Biochemist: The target is a DUF6968 domain-containing protein from Mycobacteriaceae: MDLQFDQPIAEREIERSDGGPDVIVKLGPPRPMNPDLPDAGWYCPYRIESLDAEPLVSFGAGIDGIQAIILSLAKIGDYLNSRTDAGLNFLDMDYCGFLSAKLPPVAPVAGR

The starting binder is a nanobody: EVQVVESGGGLVQPGGSLRLSCAASGFTLTDINQLLGWYRQAPGNQHERVAIIDNLGITNYPDSVKGRFTISRDNAKNTGYLQMNSLKSEDTAVYYCAATIDSDTPELYWGQGTQVTVSS

Here is the predicted structure of the unmutated complex.
Amino acid sequence: MDLQFDQPIAEREIERSDGGPDVIVKLGPPRPMNPDLPDAGWYCPYRIESLDAEPLVSFGAGIDGIQAIILSLAKIGDYLNSRTDAGLNFLDMDYCGFLSAKLPPVAPVAGR
Amino acid sequence: EVQVVESGGGLVQPGGSLRLSCAASGFTLTDINQLLGWYRQAPGNQHERVAIIDNLGITNYPDSVKGRFTISRDNAKNTGYLQMNSLKSEDTAVYYCAATIDSDTPELYWGQGTQVTVSS
Repeated sequence: MDLQFDQPIAEREIERSDGGPDVIVKLGPPRPMNPDLPDAGWYCPYRIESLDAEPLVSFGAGIDGIQAIILSLAKIGDYLNSRTDAGLNFLDMDYCGFLSAKLPPVAPVAGR
Repeated sequence: EVQVVESGGGLVQPGGSLRLSCAASGFTLTDINQLLGWYRQAPGNQHERVAIIDNLGITNYPDSVKGRFTISRDNAKNTGYLQMNSLKSEDTAVYYCAATIDSDTPELYWGQGTQVTVSS
């Protein structure tokens, strides 16, 4: 199954300090993992272009579409942060302004 | 070869416990951005999800098993688990695990299932 980004829901351009062209991150719309099994989870596809010779196409998966988006944003952030070789920068933000799975999970508020 | 294999099913009395395992091979089950679920099917029924866990540890359960079933992962063993406590006759089913892998293909990979029978 090929991931398709005919109309991404969001894009971000990220600067490189090594003289390469801007890295482009595209986020696709969340979709069910299996439309015939609606409780089998969701995925949110993403594409990272102009970082390597070939684009990286992947996805985050979660219990619903929002969680899939969150996990995709965390997967993107951790990946870009690991690429210290390219000198990636977006507005001087950690993780190029995406999320990270290294942040603690949301926990129930104490006393609730 | 990418596969998941369930084990740990069997015959148990009502009120008993079982621990199911979902052993992964050909990929790392507990890598970041993995989705793992447990499903069951009794004869004549569709699959019912009984537990799901994402890579951040967020879990969800239907009311029918909430408080009795717990999904978990063990990174060192590349294995997922379903702890089933306070078992009831209505829990009798074939139990399947399913997982995504880190790839460009958003698919669920299903095991062949393990039978759980709750009977006196």

Where do they meet?

Structural biologist: Numbering each chain sequentially, without an antibody scheme, the binder's CDR1 lies against target Ala61 and Gly62 in a strand. CDR2 meets target Ile63 and a helix bearing Gln67 and Leu71, while CDR3 reaches target Met33, Phe59 and Lys75. All structures and outcomes here are computed predictions, not measurements. Each variant is compared with the template, the best design so far.

Biochemist: With tryptophan in place of Asn55 in CDR2, should the nanobody keep, gain or lose binding?

Structural biologist: It is likely to keep it, so the template stays. The ring reaches target Ile70, Leu71 and Leu103, where asparagine only grazes Leu71. Losses elsewhere, including binder Asp54's hydrogen bond to target Gln67, may offset that.

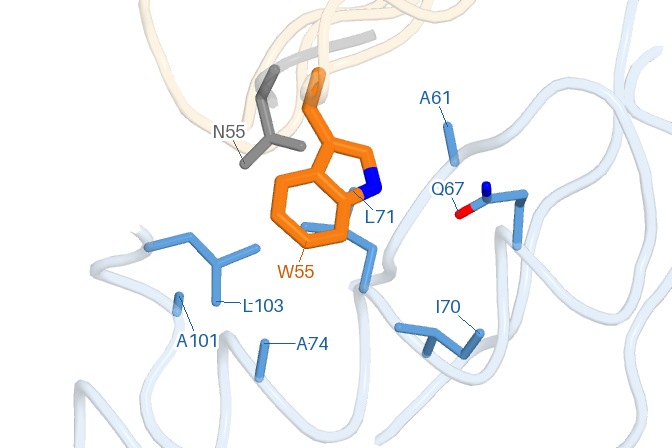
Tryptophan (orange) in place of Asn55 (gray), with target residues including Ile70, Leu71 and Leu103 in blue. The close-ups each come from a single predicted structure, whose polar contacts are dashed; the text follows the consensus of the predictions, so the two can differ.

Biochemist: Is serine in place of Asp104 in CDR3 an upgrade?

Structural biologist: More of a predicted sidegrade, and it is not kept. Either side chain only brushes target Leu3 and Val57, so the charge seems dispensable.

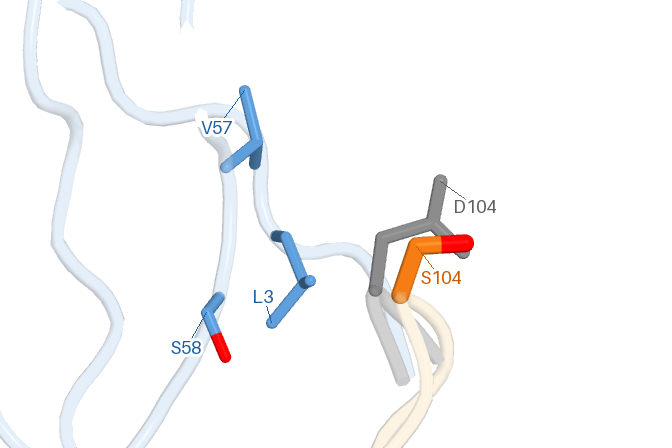
Serine in place of Asp104, near target Leu3 and Val57.

Biochemist: Tell me whether affinity rises or falls with tryptophan in place of Ser103 and methionine in place of Pro106.

Structural biologist: Predicted affinity falls sharply, and no reliable pose emerges. In the template's CDR3, Ser103 makes a backbone hydrogen bond to target Ser58, and Pro106 nestles among target Met1, Leu3, Met33, Tyr43 and Phe59. Either swap could spoil that fit.

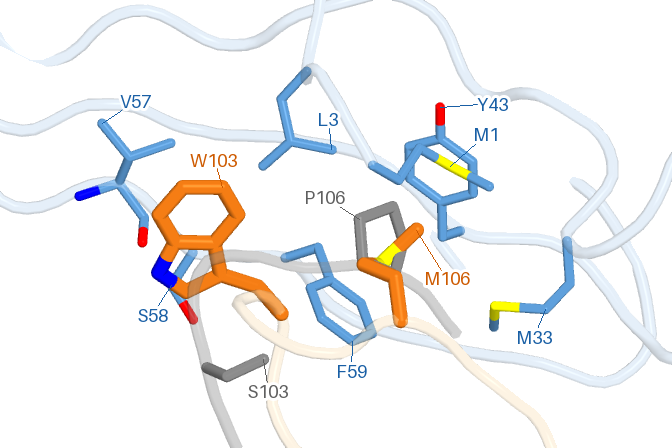
Tryptophan and methionine in place of Ser103 and Pro106, near target Tyr43, Ser58 and Phe59.

Biochemist: What happens to binding with asparagine in place of Ile58 and valine in place of Thr100?

Structural biologist: A gain is expected, and this becomes the template. Binder position 58 stays peripheral, while Val100 in CDR3 keeps target Met33 and adds Phe59. Trading a hydroxyl for a methyl plausibly suits those nonpolar neighbours, though neither swap is isolated.

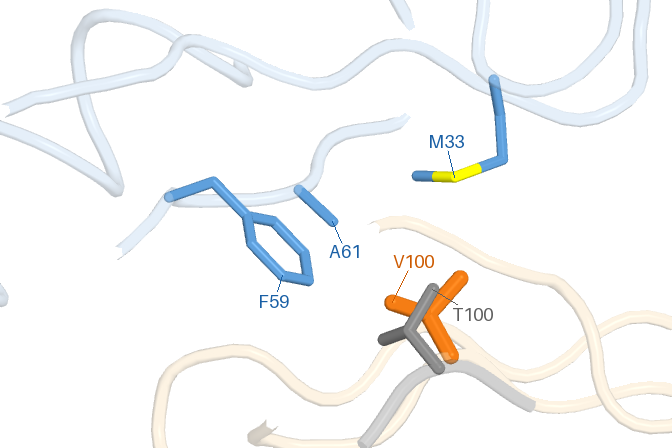
Valine in place of Thr100, near target Met33 and Phe59.

Biochemist: Is glutamate in place of Leu35 in CDR1 an upgrade?

Structural biologist: No, a large predicted downgrade, without a dependable pose. Leucine covers target Ala61, Gly62 and Ile63, where a carboxylate would probably shed water without finding a compensating charge.

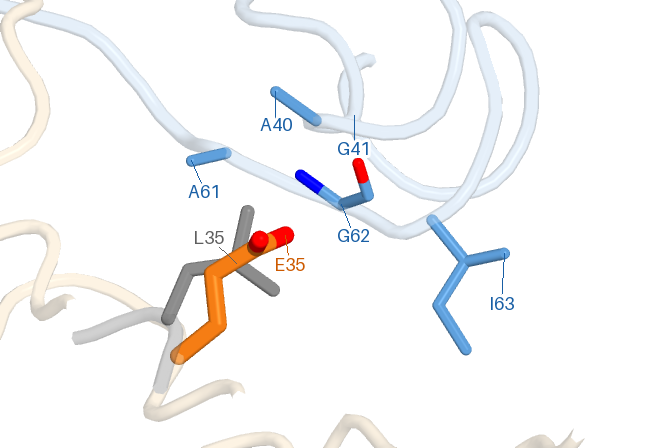
Glutamate in place of Leu35, near target Ala61, Gly62 and Ile63.

Biochemist: Does tryptophan in place of Ser103, with phenylalanine in place of Leu108, gain or lose affinity?

Structural biologist: It loses modelled affinity. The tryptophan meets target Lys75, and the phenylalanine keeps target Met33 while adding Ala40, so the contacts don't explain the loss. The milder setback hints that replacing binder Pro106 contributes to the earlier collapse.

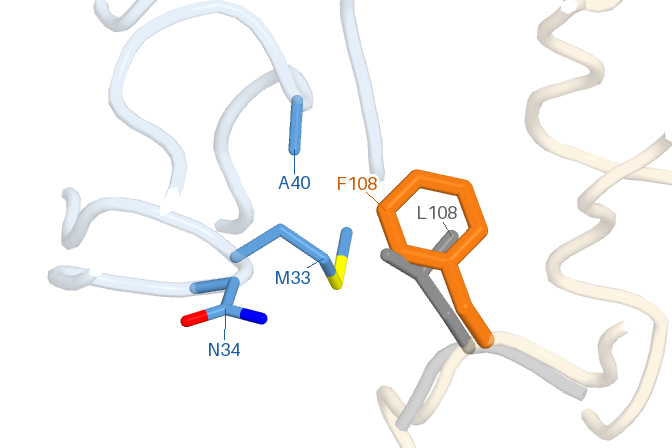
Phenylalanine in place of Leu108, near target Met33 and Ala40.

Biochemist: Should valine in place of Asn58 in CDR2 change binding?

Structural biologist: Binding is expected to hold, and asparagine stays. Valine settles against target Ile63, but binder Asp54 loses that same contact, perhaps an even trade.

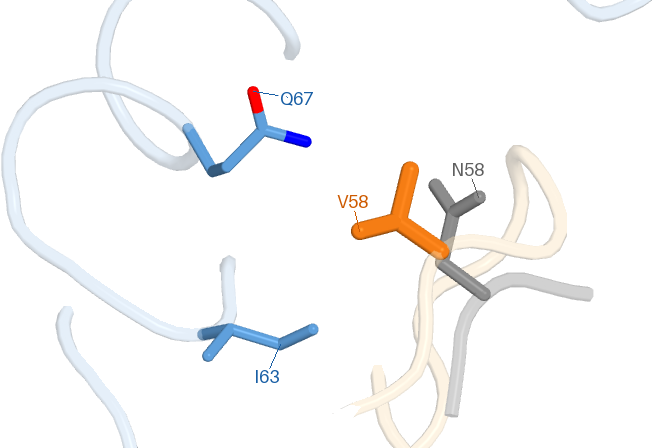
Valine in place of Asn58, near target Ile63 and Gln67.

Biochemist: Is methionine in place of Leu35, plus isoleucine in place of Val100, an upgrade?

Structural biologist: No, a predicted downgrade. Methionine retains leucine's partners, but isoleucine loses target Phe59, and binder Leu108 loses target Met33. Both swaps remain hydrophobic, suggesting that shape matters too.

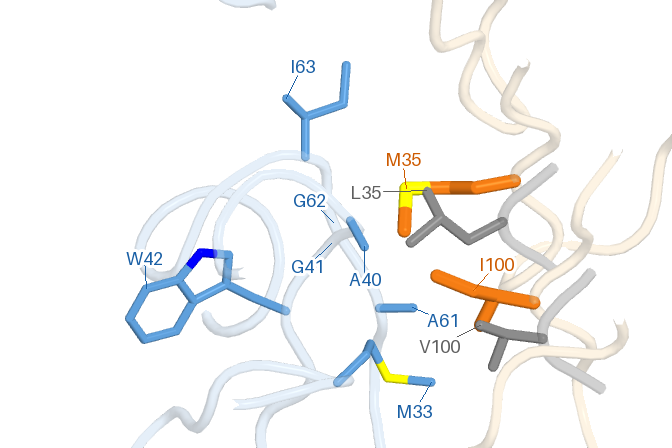
Methionine and isoleucine in place of Leu35 and Val100, near target Met33, Ala61 and Ile63.

Biochemist: Tell me how affinity responds to asparagine in place of Leu35 and threonine in place of Ser103.

Structural biologist: Computed affinity drops steeply. Threonine, like serine, only skims target Ser58 and Phe59, whereas asparagine gives up leucine's packing on target Ala61, Gly62 and Ile63. That makes position 35 the likelier cause.

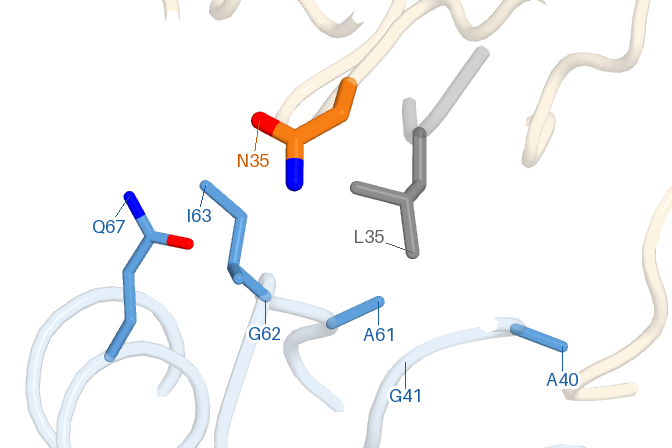
Asparagine in place of Leu35, near target Ala61, Gly62 and Ile63.

Biochemist: Would histidine in place of Asn58 keep, gain or lose binding?

Structural biologist: It is predicted to keep it, leaving the template unchanged. Both residues sit at the fringe of target Ile63 and Gln67, apparently a tolerant spot.

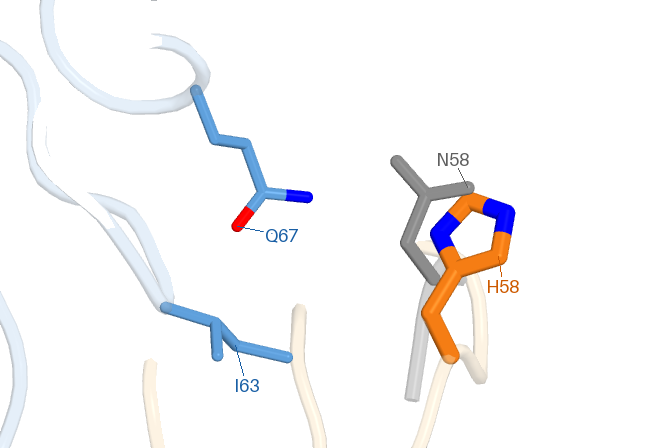
Histidine in place of Asn58, near target Ile63 and Gln67.

Biochemist: Is phenylalanine in place of Leu56 in CDR2 an upgrade?

Structural biologist: Yes, a predicted upgrade, and it joins the template. Leucine rests on target Leu71, while phenylalanine spans Ile70 too. The broader ring probably covers more hydrophobic surface there.

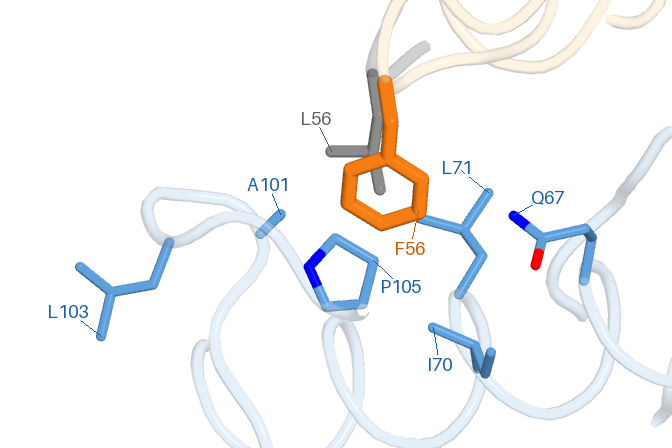
Phenylalanine in place of Leu56, near target Ile70 and Leu71.

Biochemist: Does affinity rise or fall with threonine in place of Leu35 and tryptophan in place of Asn60?

Structural biologist: It is predicted to fall a long way, with no trustworthy pose. Threonine may be too short and polar to replace leucine on the strand. In CDR2, Asn60 hardly reaches target Ile63, but added bulk there could also interfere.

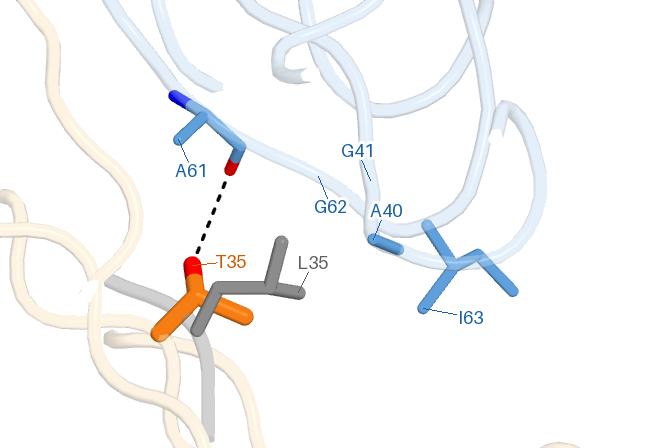
Threonine in place of Leu35, near target Ala61, Gly62 and Ile63.

Biochemist: What is expected of proline in place of Leu35 with tryptophan in place of Asp54?

Structural biologist: A heavy loss of predicted binding, again with uncertain placement. Proline may distort CDR1, and tryptophan removes the carboxylate that hydrogen-bonds to target Gln67. Their effects can't be separated.

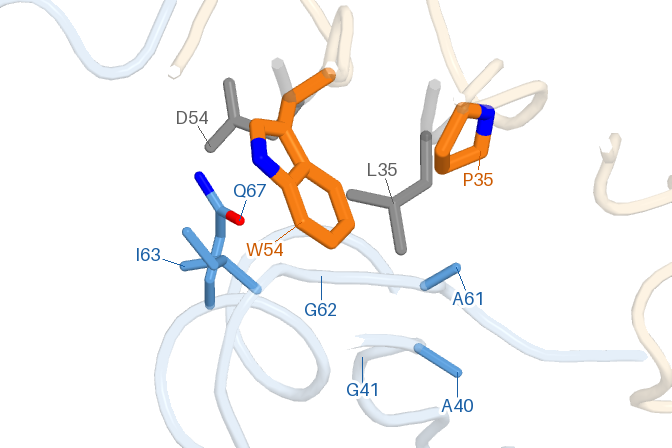
Proline and tryptophan in place of Leu35 and Asp54, near target Gly62, Ile63 and Gln67.

Biochemist: Is isoleucine in place of Leu35, with tryptophan in place of Ile52, an upgrade?

Structural biologist: No, a severe modelled downgrade. Binder Ile35 retains only target Ala61, while Trp52 in CDR2 spreads from target Ile63 onto Ala40 and Gly62, possibly crowding its neighbour. A new salt bridge from binder Arg49 to target Asp39 doesn't rescue the pair.

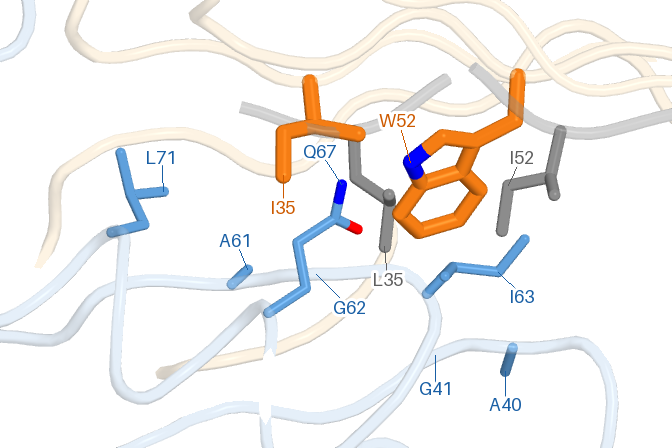
Isoleucine and tryptophan in place of Leu35 and Ile52, near target Ala40, Ala61, Gly62 and Ile63.

Biochemist: Tell me whether phenylalanine in place of Leu108, alone, gains or loses affinity.

Structural biologist: It loses predicted affinity. The ring adds target Ala40 to Met33, but the binder's framework pays: Tyr39 loses target Ala40, and Trp110 loses target Leu37. The extra bulk may displace them.

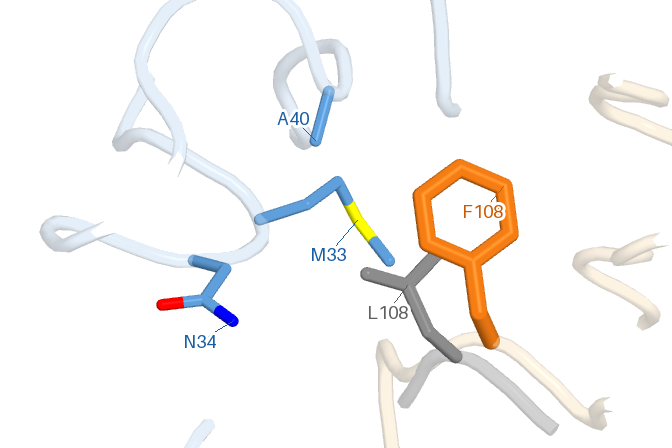
Phenylalanine in place of Leu108, beside target Met33, Asn34 and Ala40.

Biochemist: How should binding fare with histidine in place of Asn55 and serine in place of Asp104?

Structural biologist: It is expected to stay level, so neither is adopted. Histidine keeps target Leu71 and adds Ala101, while serine remains marginal. Again, extra contact at binder position 55 brings no evident benefit.

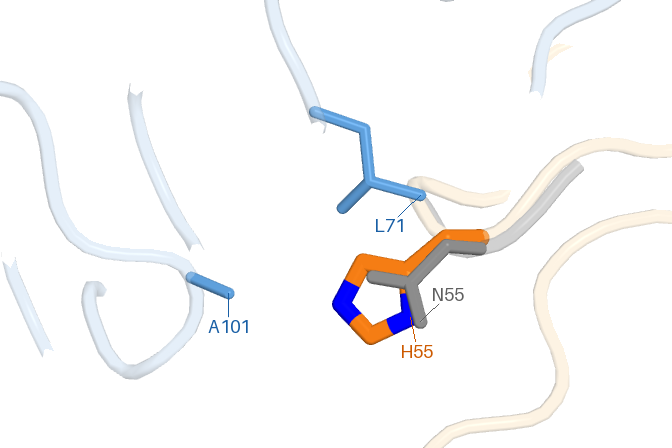
Histidine in place of Asn55, near target Leu71 and Ala101.

Biochemist: Is phenylalanine in place of Asn55, plus methionine in place of Asp102, an upgrade?

Structural biologist: No, a computed downgrade. Phenylalanine has the same partners as the tolerated histidine. Methionine in CDR3 touches target Lys75 but cannot reproduce aspartate's salt bridge, which is the more plausible cost.

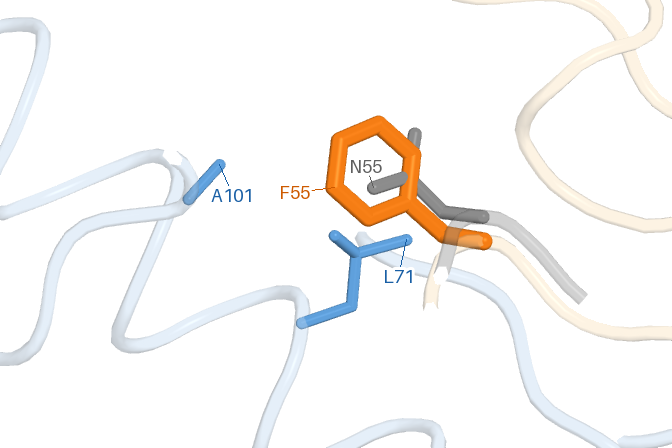
Phenylalanine in place of Asn55, near target Leu71 and Ala101.

Biochemist: Does leucine in place of Gln34, with aspartate in place of Asn60, gain or lose affinity?

Structural biologist: It gains predicted affinity, and both swaps are kept. In CDR1, glutamine hydrogen-bonds to the backbone of target Ala61 and touches Leu71, whereas leucine has no lasting contact. Binder Asn33 now lies against target Gly60 and Ala61, and binder Leu35 adds target Gly41. CDR1 may be resettling, but position 60 stays peripheral and other contacts vanish, so the explanation is incomplete.

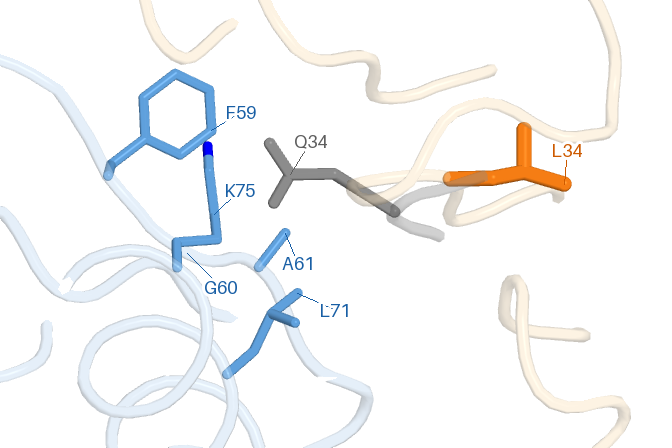
Leucine in place of Gln34, near target Gly60, Ala61 and Leu71.

Biochemist: Which design comes out best overall?

Structural biologist: The one carrying Leu34, Phe56, Asn58, Asp60 and Val100, predicted to be far better than the start, with a confidently modelled interface: EVQVVESGGGLVQPGGSLRLSCAASGFTLTDINLLLGWYRQAPGNQHERVAIIDNFGNTDYPDSVKGRFTISRDNAKNTGYLQMNSLKSEDTAVYYCAAVIDSDTPELYWGQGTQVTVSS

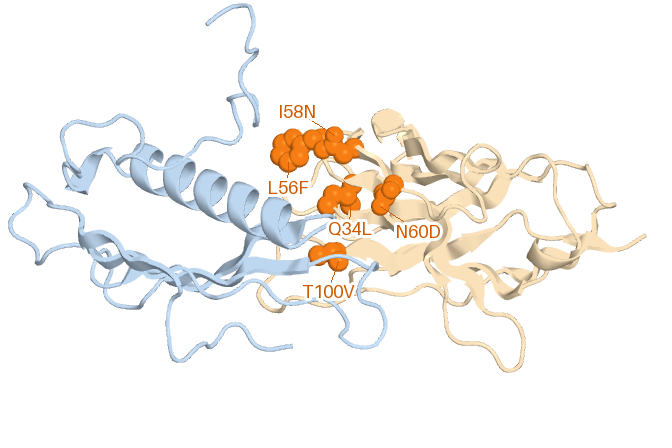
The whole final complex, with the target pale blue, the binder pale orange and the side chains that differ from the start as orange spheres.

Biochemist: So what does this target want from a binder?

Structural biologist: The predictions favor leucine at binder position 35, against target Gly41 and Ala61 through Ile63. Every variant replacing it fares worse, although only glutamate appears alone. Nearby, binder Asn33 hydrogen-bonds to the target strand's backbone, and binder Ile52 and Asp54 meet target Ile63. Phenylalanine is preferred at 56, on target Leu71.

In CDR3, they favor compact nonpolar residues, Val100 by target Met33 and Pro106 in its hydrophobic cluster, plus Asp102 opposite target Lys75, though that evidence comes from paired swaps. Binder Leu34 and Asp60 are likewise favored as a pair, while positions 55, 58 and 104 look tolerant. The predictions argue against charge or polarity at 35, phenylalanine at 108, and assuming that a bigger side chain helps simply because it touches more.